Designing a nanobody against a thioesterase-like protein

How does a binder grip a surface made mostly of strands, where greasy side chains lie among hydroxyls and charges? Covering nonpolar groups releases water favorably, but any polar group buried along the way needs a new partner. The target posing this problem is a fluoroacetyl-CoA-specific thioesterase-like domain-containing protein from Chloroflexota.

Target sequence: MLAKEFKIGELYSTTFTVTNDMTINRSGRQNAEVLSTPSLLNLMEMCTIEASDQYLNDEYTTVGYAVDKMRHLAPTLPGGTVKISATLTNVDNNKLTYSIEATEEGKNIGFAIHKRAIIPK

Starting nanobody: EVQLVESGGGLVQPGGSLTLSCAASGSISGIILLAWYRQAPGKKRELVAGIVSIGTTFYMDSVKGRFTISRDNAKNSVYLQMNSLRAEDTAVYYCAARDISSTTDPYWGQGTLVTVSS

The predicted pose of the binder on its target:
């Protein structure tokens, strides 16, 4: 049961600060910790969970089932602020499609398409 | 400040085609969504089509397969190709833009009238 009707084209944004547990240092060089690609994807997913939850009552939730065309275009250091912006681009029965952009200080650092399904809790 | 100017509206017969254009002036850095909305007399403004900065397009159900949205970043323009027009497509069409720094309302154009009548 919906708390409100889905609006195709609605934008939802969330800001995250990169913490050390989100980073990786493959080179071993000093001060080379950067936000890992799996962690960026997790931030994208968390944004879409928040975005979709605003349409749902307490009896329903969502689960992710696809990520398409994911790109991680620039590094982010610990302490960097990442803004995730998710646009709802399709609703097909219980399935939602989001187009996601990630930025740091206005610069595009990544994007993805993510699909979630509405399910009962 | 971003200003949007629509053009290309007019009178067309059912089954006909029309191309709407929307030119942006001013800074469009950070525009993440460009869209066309329409408003028929006595009705609420409704989304017709949108295109996000990475190129993904989306459409209201009643126009899917008939309308195509596109953008030309070099010309700071967005277009709506409307085919197989029907009487119910008659409305004032508005271009809208939302940038990444905006937390509230989109930028709106002044609108262009499309009339589908025999």
């Amino acid at each position: 049961m919906l708390a409100k009707e889905f609006k195709i084209g609605e934008l939802y944004s969330t800001t995250f600060t990169v913490t050390n547990d989100m980073t990786i240092n493959r080179s071993g060089r000093q001060n080379a910790e950067v936000l890992s690609t799996p962690s960026l994807l997790n931030l994208m997913e968390m944004c879409t969970i928040e975005a979709s939850d605003q349409y749902l009552n307490d009896e329903y939730t969502t689960v992710g089932y696809a990520v398409d065309k994911m790109r991680h275009l620039a590094p982010t250091l610990p302490g960097g602020t990442v803004k995730i912006s998710a646009t709802l681009t399709n609703v097909d029965n219980n399935k939602l499609t989001y187009s996601i952009e990630a930025t740091e200080e206005g610069k595009n650092i990544g994007f993805a398409i993510h699909k979630r399904a509405i399910i009962p809790k | 400040e971003v200003q949007l100017v629509e053009s290309g509206g007019g009178l067309v017969q059912p089954g006909g085609s029309l191309t709407l254009s929307c030119a942006a002036s001013g800074s469009i850095s950070g525009i993440i969504l460009l869209a066309w909305y329409r408003q028929a007399p006595g009705k609420k403004r409704e989304l017709v089509a949108g295109i996000v900065s990475i190129g993904t397009t989306f459409y209201m159900d009643s126009v899917k397969g008939r309308f195509t949205i596109s953008r030309d970043n070099a010309k700071n323009s967005v277009y709506l190709q409307m085919n197989s027009l029907r009487a119910e497509d008659t409305a004032v069409y508005y271009c809208a833009a939302r940038d990444i720094s905006s937390t509230t309302d989109p930028y709106w154009g002044q609108g262009t009238l499309v009339t589908v009548s025999s």

All structures and outcomes here are computer predictions, and none has been checked by experiment. Numbering runs sequentially along each chain, with no antibody scheme. Each step alters the baseline, the best design so far, in its binding loops, CDR1 to CDR3.

1. What does p.Val52Pro do in CDR2 of the starting nanobody, which has no reliable placement on the target and so no contacts to read? Predicted affinity is lower. Placement stays uncertain, but proline may distort the loop by restricting its backbone.

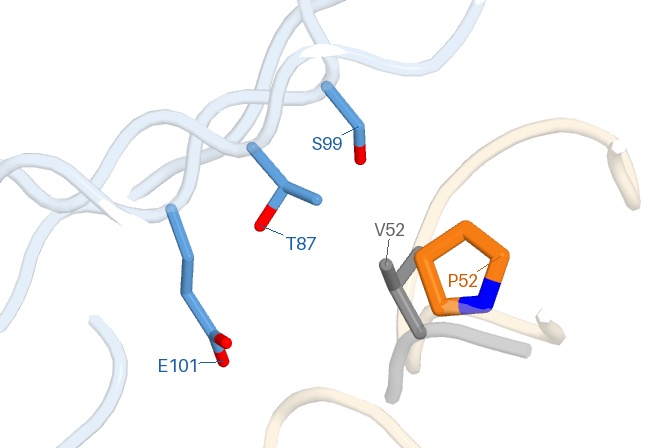
The binder's p.Val52Pro change, with the old side chain gray, the new one orange, and target Thr87, Ser99 and Glu101 blue. Here and below, any dashes link polar atoms that lie close in one sampled model; the discussion ignores those that don't recur across predictions.

2. Does the unplaced baseline benefit from p.Ile100Leu in CDR3? The variant comes out behind in the prediction and remains unplaced. Leucine keeps the size but moves the branch away from the backbone, so shape may matter here.

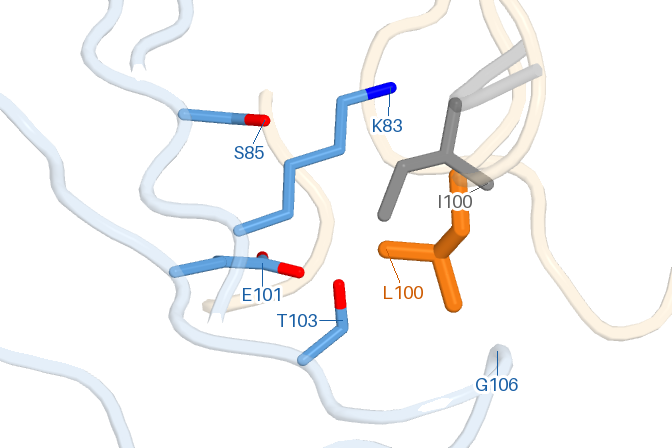
Binder p.Ile100Leu with target Lys83, Thr103 and Gly106.

3. What about pairing p.Val52Gln with p.Thr56Leu, at CDR2 positions with no established contacts? The result is expected to be a weaker binder. One position becomes polar and the other greasier, but no dependable pose emerges and their effects cannot be separated.

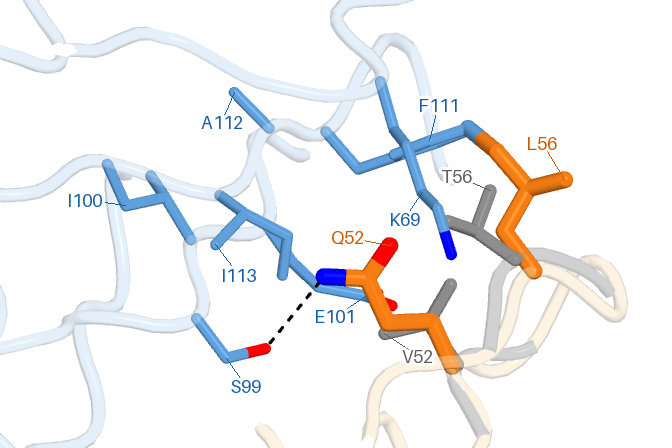
Binder p.Val52Gln and p.Thr56Leu with target Lys69, Ser99 and Ile113, the old binder overlaid on the new pose.

4. How does p.Phe58Gln fare, trading a CDR2 ring whose partners are unknown for an amide? It is predicted to be harmful. Losing nonpolar surface is a plausible cost, though the pose is too uncertain to show it.

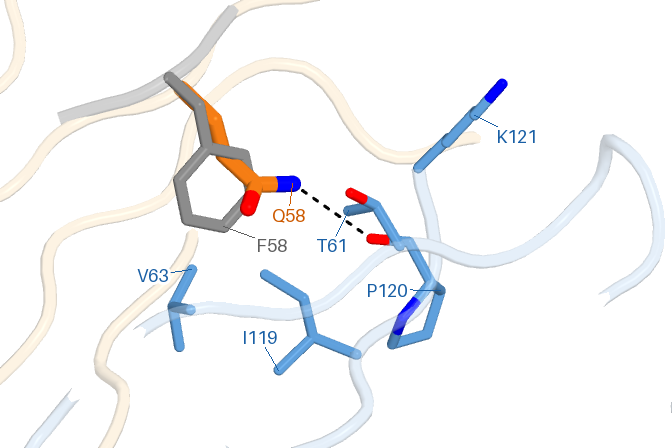
Binder p.Phe58Gln with target Thr61, Val63 and Ile119, the old binder overlaid on the new pose.

5. Still without contacts for guidance, what if p.Leu33Tyr adds a ring to CDR1 while p.Phe58Asn removes one from CDR2? The pair lowers predicted affinity. The nanobody remains unplaced, and either change could be responsible.

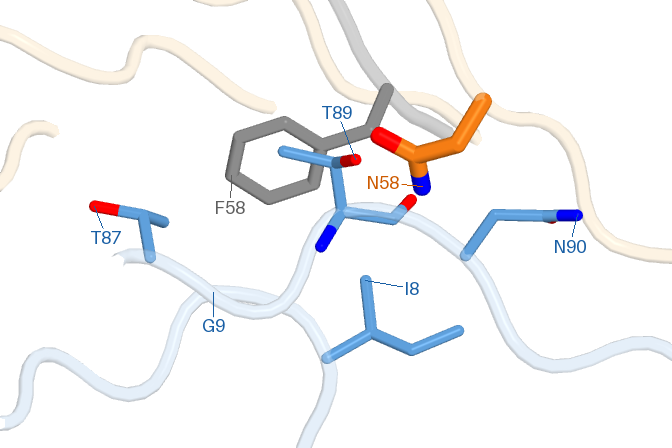
Binder p.Phe58Asn with target Ile8, Gly9, Thr87 and Thr89.

6. What follows from p.Arg98Met, at a CDR3 position with no assigned partner? This design comes out behind in the prediction, leaving the starting sequence as the baseline. Methionine keeps a long chain but drops the charge, which may have been useful, though no trustworthy pose supports that guess.

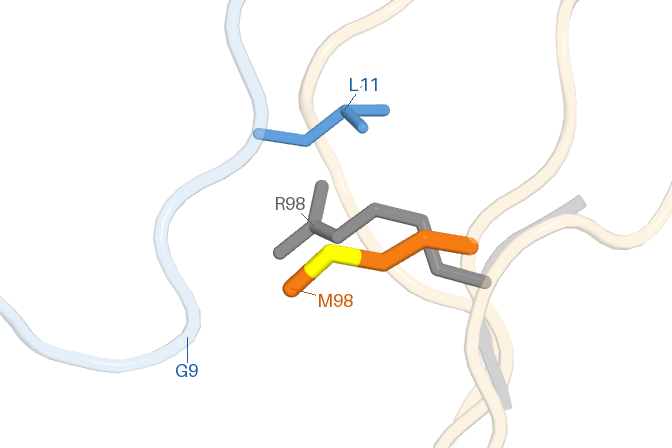
Binder p.Arg98Met with target Gly9 and Leu11.

7. How does p.Ile54Phe affect CDR2, where the isoleucine has no defined contacts? It is predicted to be helpful and becomes part of the baseline. The nanobody now takes a credible pose, with its Phe54 against target Ser99, Phe111 and Ile113. The broad ring probably covers this largely nonpolar patch better than isoleucine can.

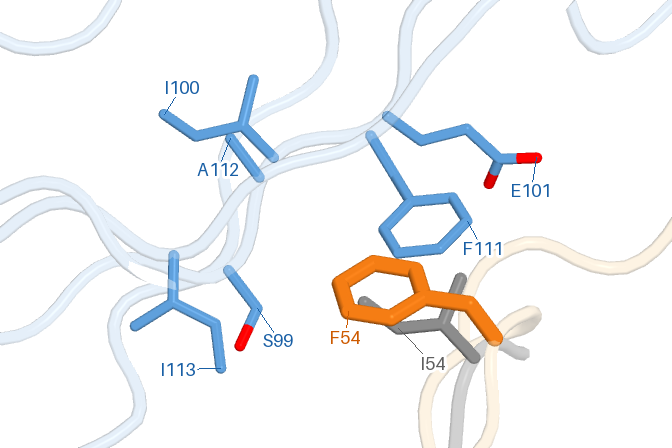
Binder p.Ile54Phe with target Ser99, Phe111 and Ile113.

8. Binder Val52 now rests against target Ser99, so what does another ring, p.Val52Tyr, do there? Predicted affinity is far lower, and valine stays. The variant loses its reliable placement, suggesting too little room for tyrosine.

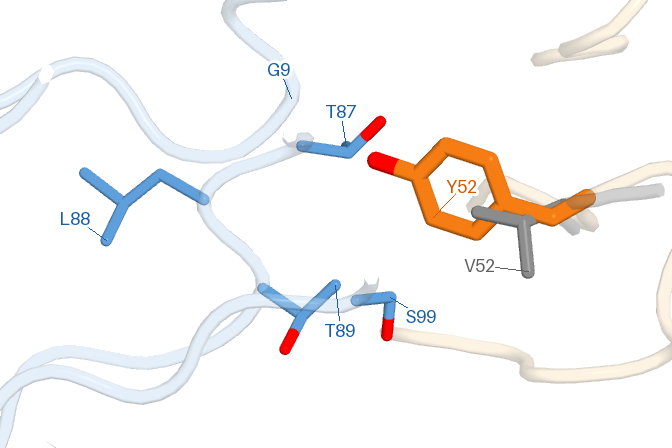
Binder p.Val52Tyr, overlaid on the earlier pose, with target Thr87, Thr89 and Ser99.

9. Would p.Val52Leu, just one carbon larger, suit that contact with target Ser99? The variant is expected to be a weaker binder and is set aside. Its Leu52 meets target Thr87 instead. Binder Phe54 leaves target Ser99 and picks up Leu73 and Asn108, while binder Ile100 loses target Gly106. Even modest extra bulk seems to shift the interface.

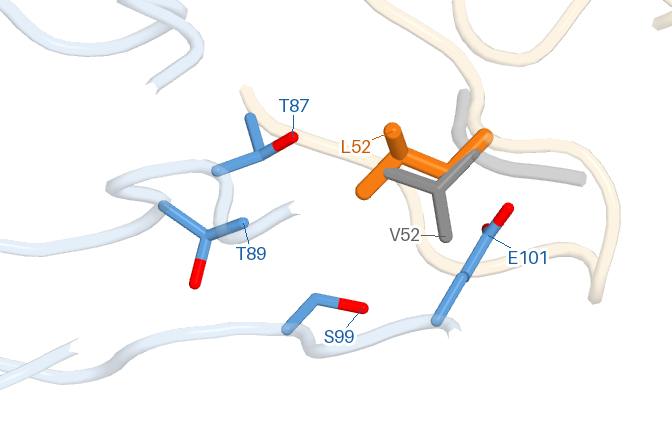
Binder p.Val52Leu with target Thr87 and Ser99.

10. In CDR3, binder Ile100 makes a backbone hydrogen bond to target Lys83 and leans on Thr103 and Gly106. What happens when p.Ile100Val trims it? Predicted affinity is higher, and the change is carried forward. Valine keeps the hydrogen bond but gives up the packing, so the contacts do not explain the gain. Like isoleucine and unlike leucine, it branches next to the backbone, perhaps supporting the loop's shape with less bulk.

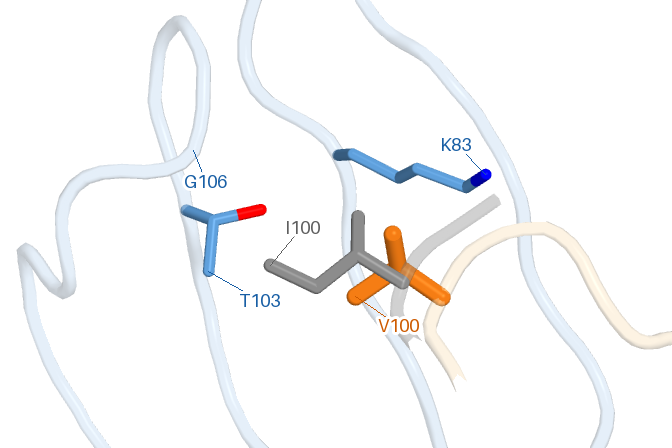
Binder p.Ile100Val with target Lys83, Thr103 and Gly106.

11. Binder Ser101 in CDR3 only grazes target Lys83, so what does a negative charge from p.Ser101Asp bring? The prediction is about level, and serine stays. Aspartate also just brushes the lysine, while binder Val100 gains target Thr103 and binder Leu33 loses target Gly9. Opposite charges probably offer little unless they pair closely.

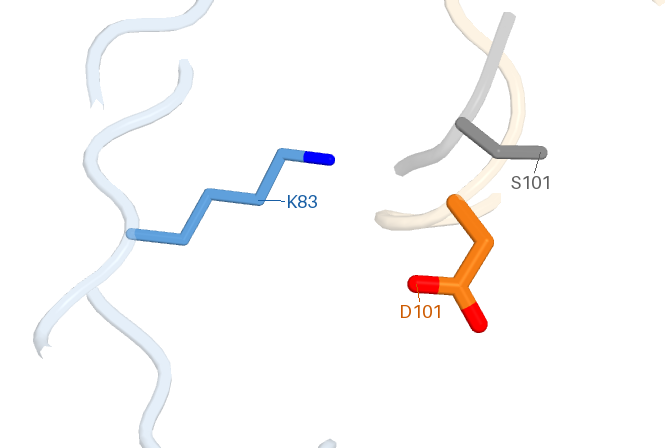
Binder p.Ser101Asp with target Lys83.

12. What does p.Ile32Leu do in CDR1, where isoleucine touches target Leu11 and Glu101? It is predicted to be harmless but no real help, so the baseline stands. Leucine retains only the Glu101 contact, and binder Leu33 parts from target Gly9. This position appears to tolerate either shape.

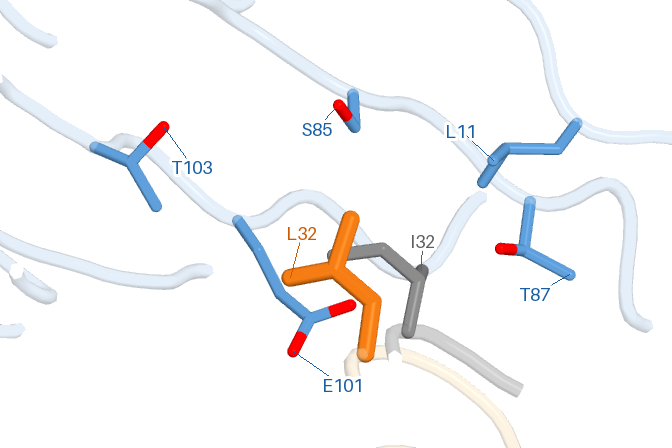
Binder p.Ile32Leu with target Leu11 and Glu101.

13. Binder Phe58 lies across target Ile8, Gly9, Thr87 and Thr89. How does p.Phe58Arg compare? It comes out far behind in the prediction and is dropped. No reliable pose remains, probably because a flexible, charged chain cannot replace a flat ring on this uncharged surface.

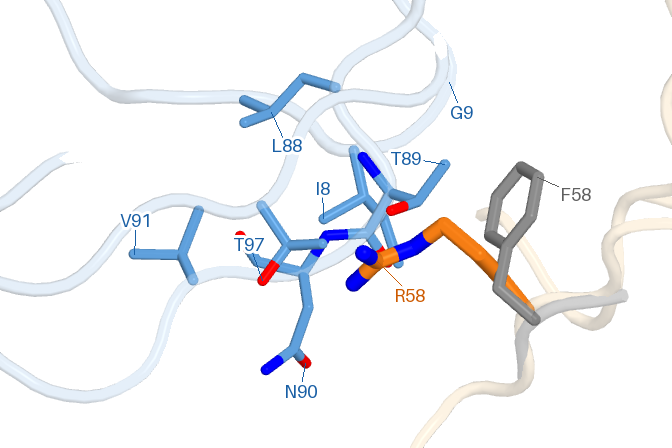
Binder p.Phe58Arg, overlaid on the earlier pose, with target Ile8, Gly9 and Thr89.

14. How does a small, neutral replacement, p.Phe58Ser, suit the same patch? Predicted affinity is much lower, so phenylalanine stays. Placement again becomes uncertain. Serine adds neither charge nor bulk, which points to the missing ring as the shared problem at this position.

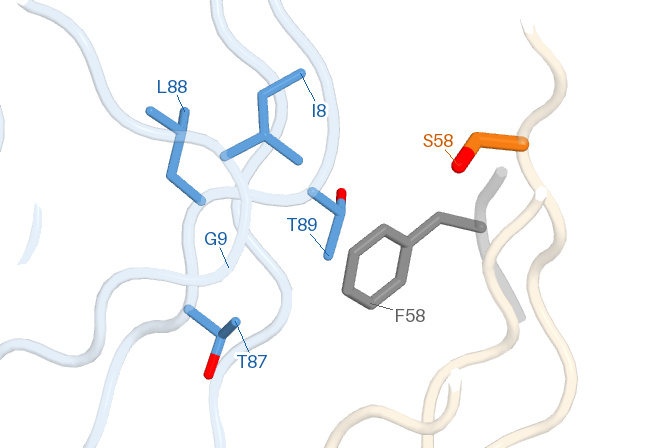
Binder p.Phe58Ser with target Ile8, Gly9, Thr87 and Thr89.

15. Where binder Val52 meets target Ser99, what comes of p.Val52His? This design is expected to be a far weaker binder and is not kept. It has no dependable pose. Together with the other replacements here, it suggests a tight space suited to a small, branched, nonpolar side chain.

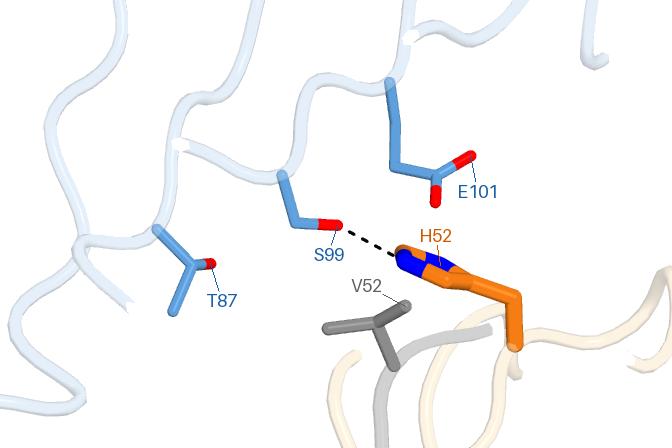
Binder p.Val52His with target Thr87, Ser99 and Glu101.

16. Binder Ile32 touches target Leu11 and Glu101, while binder Thr56 in CDR2 hardly reaches target Ser99 and Ile113. What do p.Ile32Leu and p.Thr56Glu do together? The pair comes out ahead in the prediction, and both are kept. Leu32 holds the same partners, and Glu56 forms a salt bridge with target Lys69 while resting on Ile113. Binder Ser53 gains a backbone hydrogen bond to target Glu101, and binder Leu33 loses target Gly9. Since p.Ile32Leu alone makes little difference, glutamate's reach and charge probably drive the gain, though the changes could cooperate.

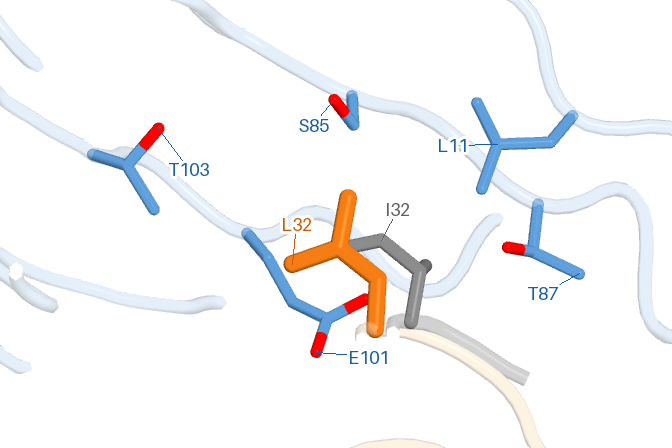
Binder p.Ile32Leu with target Leu11, Ser85 and Glu101.

The best design carries p.Ile32Leu, p.Ile54Phe, p.Thr56Glu and p.Ile100Val. Its predicted affinity is far higher than the starting nanobody's, and its interface is modelled with moderate confidence.

Final nanobody: EVQLVESGGGLVQPGGSLTLSCAASGSISGILLLAWYRQAPGKKRELVAGIVSFGETFYMDSVKGRFTISRDNAKNSVYLQMNSLRAEDTAVYYCAARDVSSTTDPYWGQGTLVTVSS

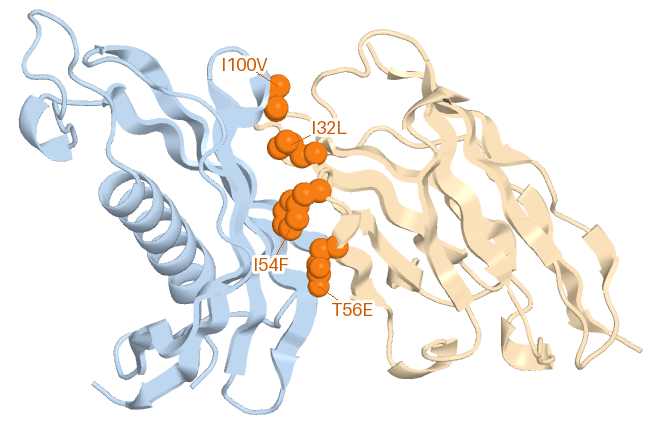
The whole final complex, target pale blue and binder pale orange, with side chains that differ from the start as orange spheres.

What, then, does this target want? The predictions favor an interface carried by CDR2, with binder Phe54 on the target's Phe111 and Ile113 patch and binder Phe58 across target Ile8, Gly9, Thr87 and Thr89. They also favor a compact valine at binder position 52 and, probably, a glutamate at 56 that reaches target Lys69. Binder Ser53 supplies hydrogen bonds to target Glu101.

In the other loops, the predictions prefer valine at binder position 100, with its backbone hydrogen bond to target Lys83, and accept isoleucine or leucine at 32. They prefer arginine to methionine at binder position 98, which ends up against target Leu11. Above all, they argue against enlarging binder Val52 or exchanging the ring of binder Phe58 for a polar or charged side chain.